# A helical minibinder against the PpiC domain of SurA

The target, the PpiC domain of the chaperone SurA from Xylella fastidiosa: ATEYHARHILVRITEKQKEAEAKAKIDTLRARIAGGADFQTVARESSEDANNSNQGGDLGWFPSDAFGADFGNHVKALADGNVSEPFRSAAGWHIVQRLG

The starting minibinder, of 93 residues: SPEDLRILREIQRRLSAIAIQSEDELDLEEFDAATAKAVRVADRVAGSPNHDIDEEVLRDLRGFKARAERMAAKNKRLARLYQALLDLADRLL

The predicted pose of the binder on its target:
Amino acid sequence: ATEYHARHILVRITEKQKEAEAKAKIDTLRARIAGGADFQTVARESSEDANNSNQGGDLGWFPSDAFGADFGNHVKALADGNVSEPFRSAAGWHIVQRLG
Amino acid sequence: SPEDLRILREIQRRLSAIAIQSEDELDLEEFDAATAKAVRVADRVAGSPNHDIDEEVLRDLRGFKARAERMAAKNKRLARLYQALLDLADRLL
């Protein structure tokens, strides 16, 4: 089965961080990366996925449906090394970088 | 052991997967509490020279398992994902 390697940054939508605030925050993080900031460093500083922020957002190797079909499709659409535009999941807003 | 750390990283990956696919359906207080325990356990084991599981880690793993069991009882759509978490935790206990 095909597996992918990626890292991500999550900005959560919660009672205390609503849709517009989370979107503005992920847009800021995406702009920092476009401006040359290291993805792993931004993830350690700012990702709200506690399961992987300390490891630079690393998700390891996973099959295309591990995080649901939509998440997997965003990863599959990237060339190795590339960073996605922000996209939504049930948890909030993501940016993802495909590594393989 | 290195194998134990790999299992803990898999638990963390699966917790991310649950949040990504179902966070708006979750009891967020319980889910976040379970996640905090898993993170603390993984960090402690990763920081150990031989990736040893000590009594404090076992206590936190039992607490994590108890919270995962409660979450599995509340969310039948994700029952398979919660069972996978429980199976992984049992390999460490």

The site on SurA combined an aromatic patch (Phe67, Phe71 and His94), a polar loop from Asp49 to Gln55, and an edge formed by Arg12, Ala90 and Ala91. The binder's helix 1 lay across it, with helix 2 alongside. Below, target residues are marked as such, and all others belong to the binder.

All structures and outcomes here are computed predictions, with no affinity measurements behind them. Each design was made from, and compared with, the best one so far, called the parent.

## The Arg12 edge and the aromatic patch

E23A scored above the starting design and became the parent. Glu23, in helix 1, had formed a salt bridge with target Arg12 and rested against target Ala91. Alanine gave up the bridge and nestled against both Ala90 and Ala91 of SurA, suggesting that a small nonpolar group suited this loop better.

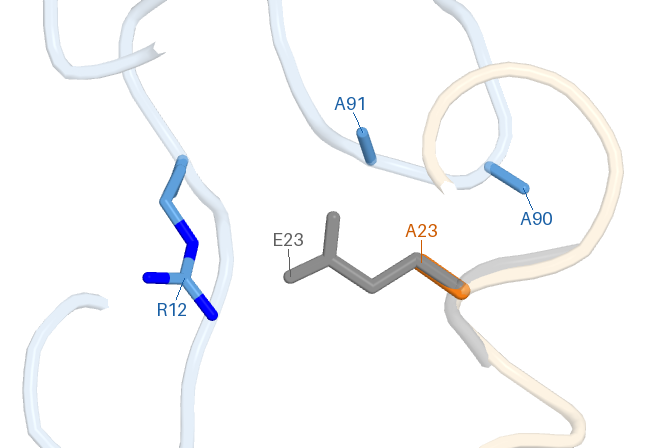
E23A beside target Arg12, Ala90 and Ala91, with the old side chain gray, the new one orange and target residues blue. Throughout, dashed lines are the polar contacts of just the one model drawn; only those that persist from model to model count as bonds in the text.

Q12T+A17Y scored far below the parent. Thr12 still touched target Asn51 but lacked glutamine's hydrogen bond to its backbone. Tyr17 reached target Ala66 as well as Phe67, while Ile20 lost target Phe71 and its backbone bond to target Ala90. The ring may have displaced helix 1, though neither change was tested alone.

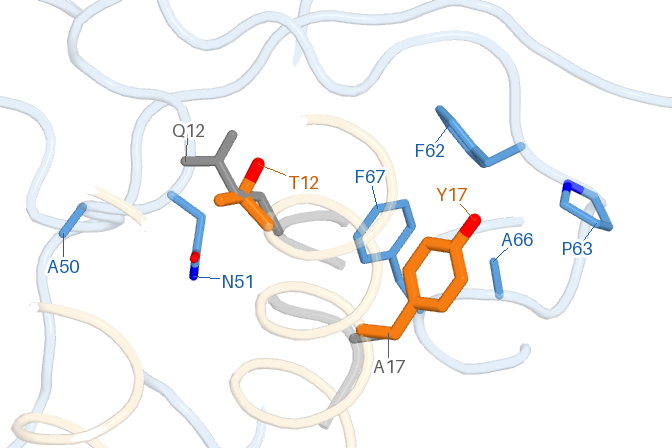
Q12T and A17Y with target Asn51, Phe62, Ala66 and Phe67.

With D32E+K76P, the design scored slightly below the parent. Glu32, in helix 2, kept the salt bridge to target Arg12 and added packing against it. Position 76 had no lasting target contact, but proline could have strained helix 4.

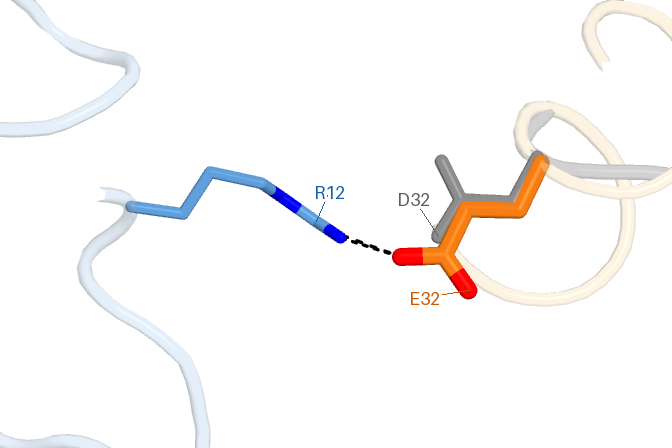
D32E next to target Arg12.

R13K+A19L+R40A scored about level with the parent. Lys13 hydrogen-bonded to the target backbone at Trp61 instead of Leu59, Leu19 settled against target Ala91, and position 40 stayed out of the interface. Ser16 lost its hydrogen bonds to target Asn51 and Asn52, so gains and losses may have cancelled.

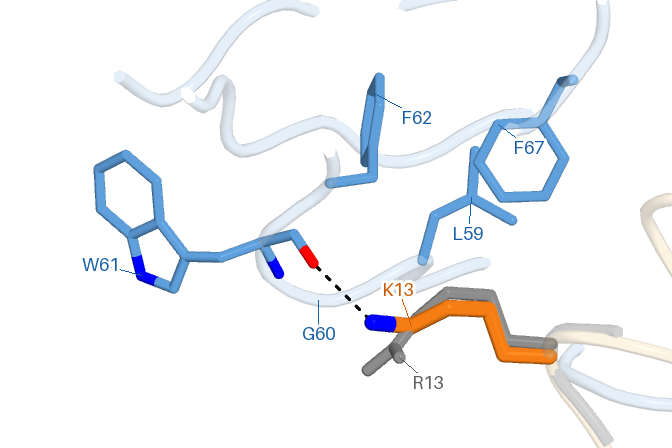
R13K beside target Leu59, Trp61 and Phe67.

A17M+Q21L probably scored below the parent. Met17 added contact with target Ala66, but Leu21 kept only target Phe67, losing glutamine's contact with target Gly68 and its hydrogen bond to the target backbone at Ala66. Gln12 also lost its hydrogen bond. The added nonpolar surface may not have repaid these losses.

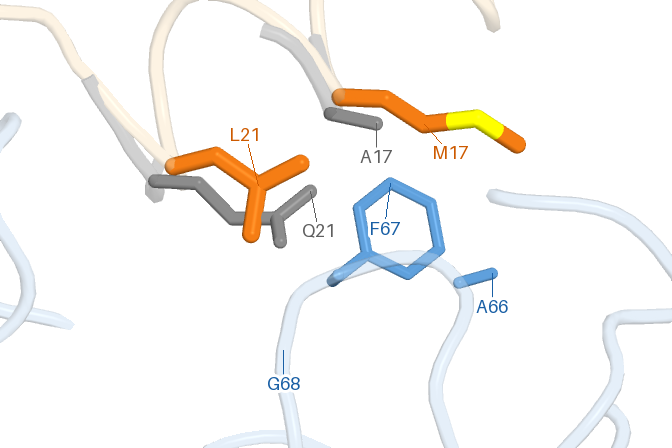
A17M and Q21L with target Ala66, Phe67 and Gly68.

## Helix 3 and the middle of helix 1

R67A, in helix 3, left the score essentially unchanged. Neither side chain engaged the target, and although Gln21 lost its hydrogen bond to target Ala66, that carried no evident cost.

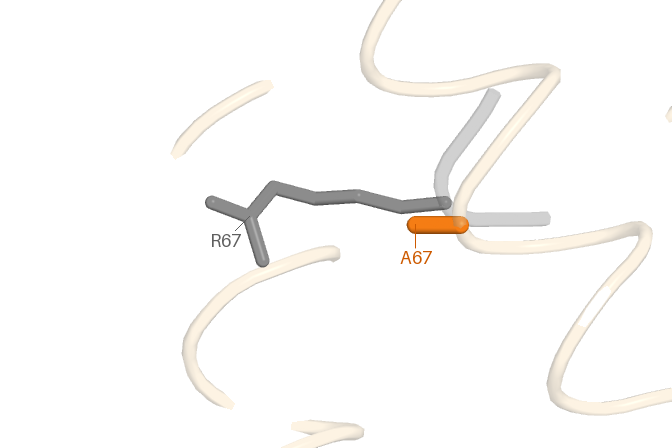
R67A on the binder, with no target residue near enough to draw.

A17I scored on a par with the parent, so Ala17 stayed. Isoleucine kept alanine's contact with target Phe67 and added target Ala66 without disturbing other contacts. There was evidently room for a larger side chain, but no clear reward.

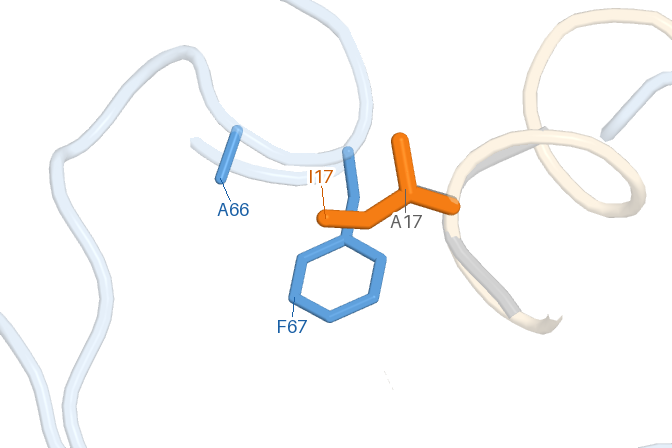
A17I against target Ala66 and Phe67.

L15Y+I20H+S22I scored far below the parent, and the binder could no longer be placed reliably on SurA. Leu15 and Ser22 had only grazed the target, whereas Ile20 had sat in its aromatic patch. A polar histidine there is the likeliest cause, although there were no trustworthy new contacts to check this against.

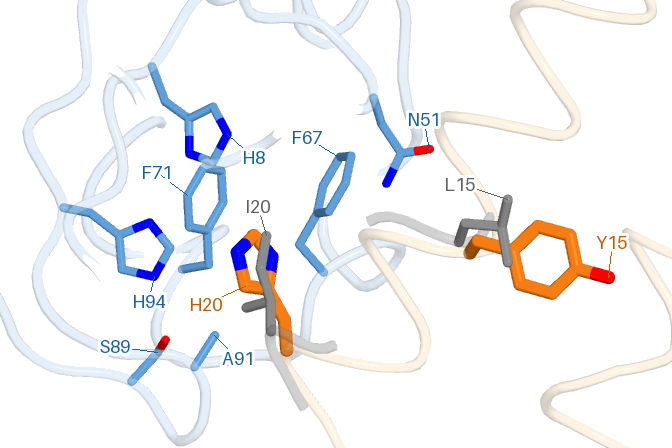
L15Y and I20H with target Asn51, Phe67, Phe71 and His94.

The combination R9L+A17L+T35S also scored far below the parent. Leu9 largely gave up arginine's contact with target Gln55, Leu17 touched target Ala66 and Phe67, and Ser35 remained peripheral. Both Gln12 and Ser16 lost hydrogen bonds to target Asn51, and Arg13 left target Phe67. Since isoleucine had been tolerated at 17, any harm from leucine there would presumably reflect shape more than size.

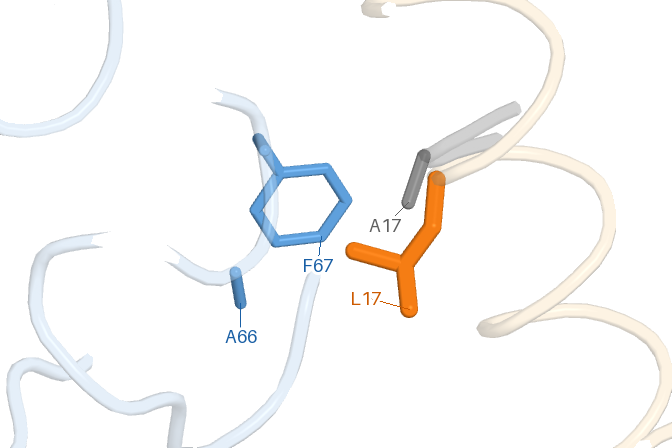
A17L next to target Ala66 and Phe67.

## The Ala90 loop and the polar loop

S22Y+V57D scored slightly above the parent, and both changes were carried forward. Tyr22, like serine, only brushed target Ala90, and position 57 in helix 3 made no persistent target contact. The contacts did not explain the gain.

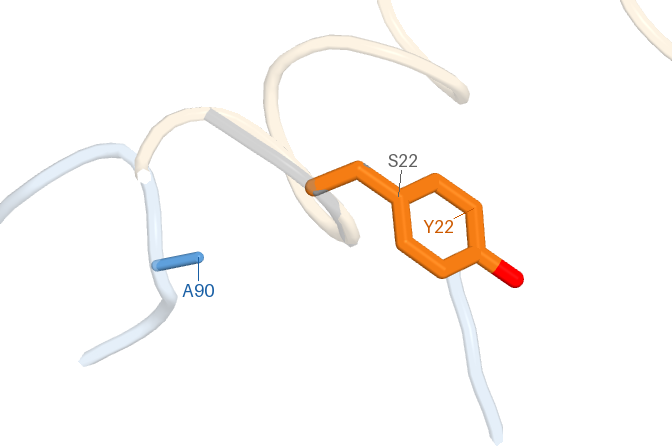
S22Y near target Ala90.

S16N+D24V dropped the score far below the new parent's. Ser16 had hydrogen-bonded to target Asp49, Asn51 and Asn52. Asparagine lost the bond to target Asn51 and instead pressed against that residue and target Phe67, which Ala17 no longer touched. Position 24 stayed marginal, so crowding at 16 is a plausible explanation.

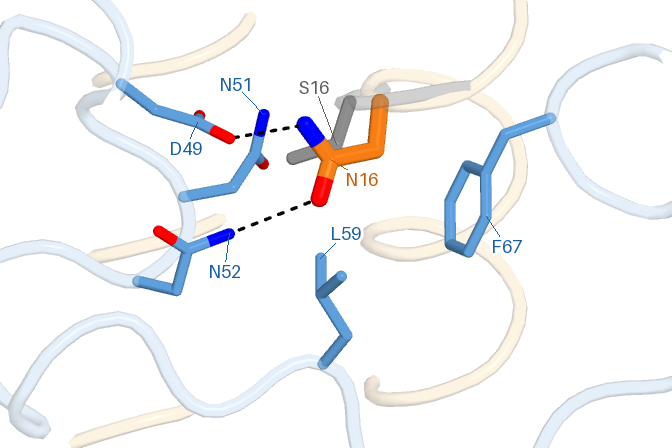
S16N among target Asp49, Asn51, Asn52 and Phe67.

L28E+D43Y, both in helix 2, made no appreciable difference. Glu28 turned a glancing contact with target Arg12 into a salt bridge and touched target Thr14, while Tyr43 lost aspartate's hydrogen bond to target Asn54. One polar interaction may simply have replaced another.

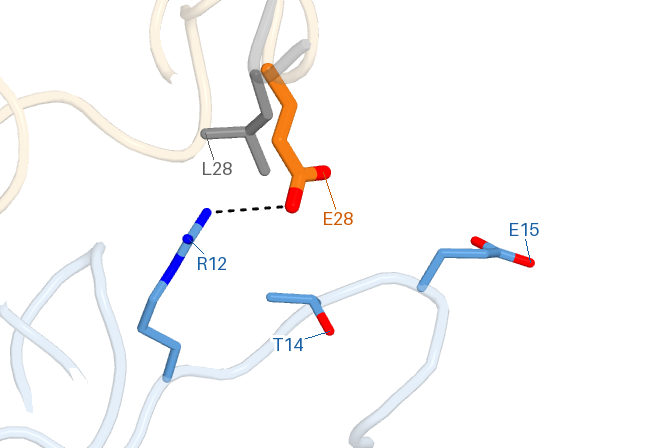
L28E with target Arg12, Thr14 and Glu15.

On its own, R9L scored about the same as the parent. Packing against target Gln55 again dwindled, apparently at little cost. This points toward A17L, T35S or their combination with R9L as the source of the earlier drop, though the parent had since changed.

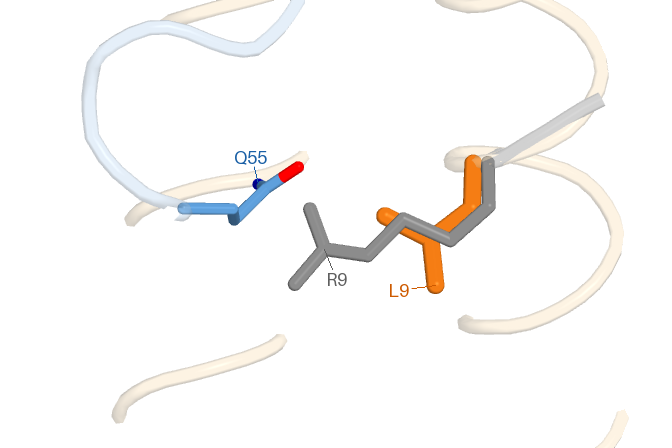
R9L beside target Gln55.

## The Leu59 strand and the aromatic patch

R13Q+A19L+A72R scored slightly above the parent and replaced it. In that parent, Arg13 had only leaned on target Phe67. Gln13 kept this contact and hydrogen-bonded to the target backbone at Leu59 and Trp61, as suits an amide that can both donate and accept. Leu19 met target Ala91, and Arg72 stayed clear of the interface.

As in the earlier design containing A19L, Ile20 gained target His8 and Ser16 lost its bonds to target Asn51 and Asn52. That design had only tied its parent, which hints at a benefit from Gln13 without isolating it.

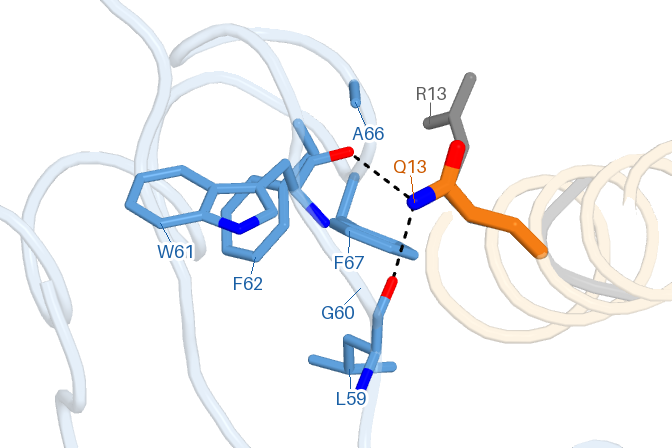
R13Q alongside target Leu59, Trp61 and Phe67.

I20W+Q21F+D32Q scored far below this parent. Trp20 retained the aromatic contacts and reached target Leu59 and Asp49, but its backbone hydrogen bond moved from target Ala90 to Ala91, and the one to target Ser89 disappeared. Phe21 lost the bond to target Ala66, and neutral Gln32 lost the salt bridge to target Arg12. Either the bulk or the missing charge could have been responsible.

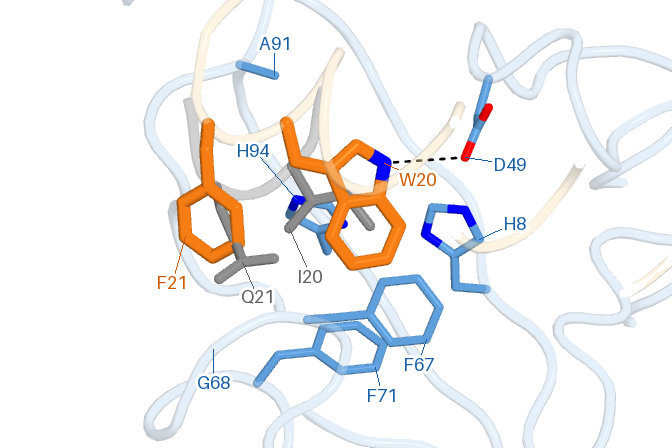
I20W and Q21F with target Asp49, Phe67, Phe71, Ala91 and His94.

For I20Y+Q21W+T35N, the score fell below the parent's. Tyr20 stayed in the patch and added hydrogen bonds to target His8 and Asp49, but lost the one to target Ser89. Trp21 preserved glutamine's contacts, and Asn35 gained a bond to target Asn51. The contacts did not readily explain the decline, though burying polar groups can cost more than their hydrogen bonds return.

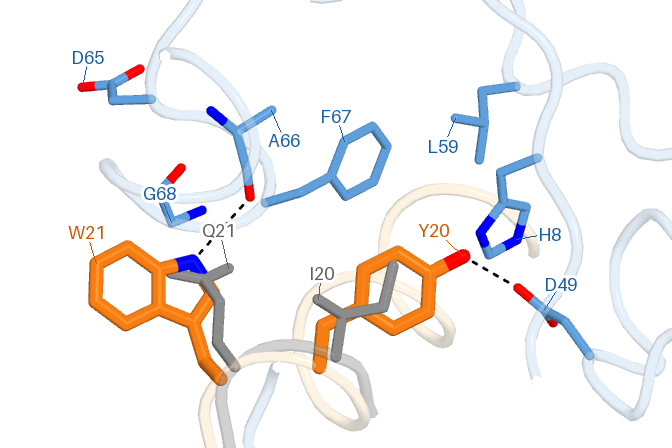
I20Y and Q21W with target His8, Asp49, Ala66 and Phe67.

## The interface as a whole

The best design carried R13Q+A19L+S22Y+E23A+V57D+A72R. It scored far above the start and had a confidently predicted interface.

Its sequence: SPEDLRILREIQQRLSAILIQYADELDLEEFDAATAKAVRVADRVAGSPNHDIDEEDLRDLRGFKARAERMRAKNKRLARLYQALLDLADRLL

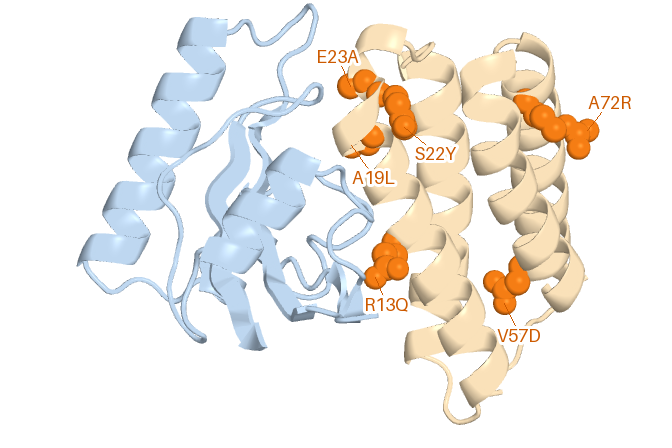
The final complex, with the target pale blue, the binder pale orange and side chains that differ from the start as orange spheres.

The predictions favor a binder whose helix 1 sets isoleucine at position 20 into SurA's aromatic patch, with backbone bonds to target Ser89 and Ala90. Around it, they favor a small serine at 16 facing target Asp49, and glutamines at 12, 13 and 21 that reach the target backbone. Alanine or isoleucine fits at 17. Alanine at 23, the only improvement traced to a single change, lies with Leu19 against target Ala91, while Asp32 in helix 2 pairs with target Arg12.

The predictions disfavor histidine or large aromatics at 20, asparagine at 16, and tyrosine or leucine at 17, although each was tested only alongside other changes. Extra contacts alone were a poor guide to predicted binding, and the best-scoring designs kept compact side chains at the center of this site.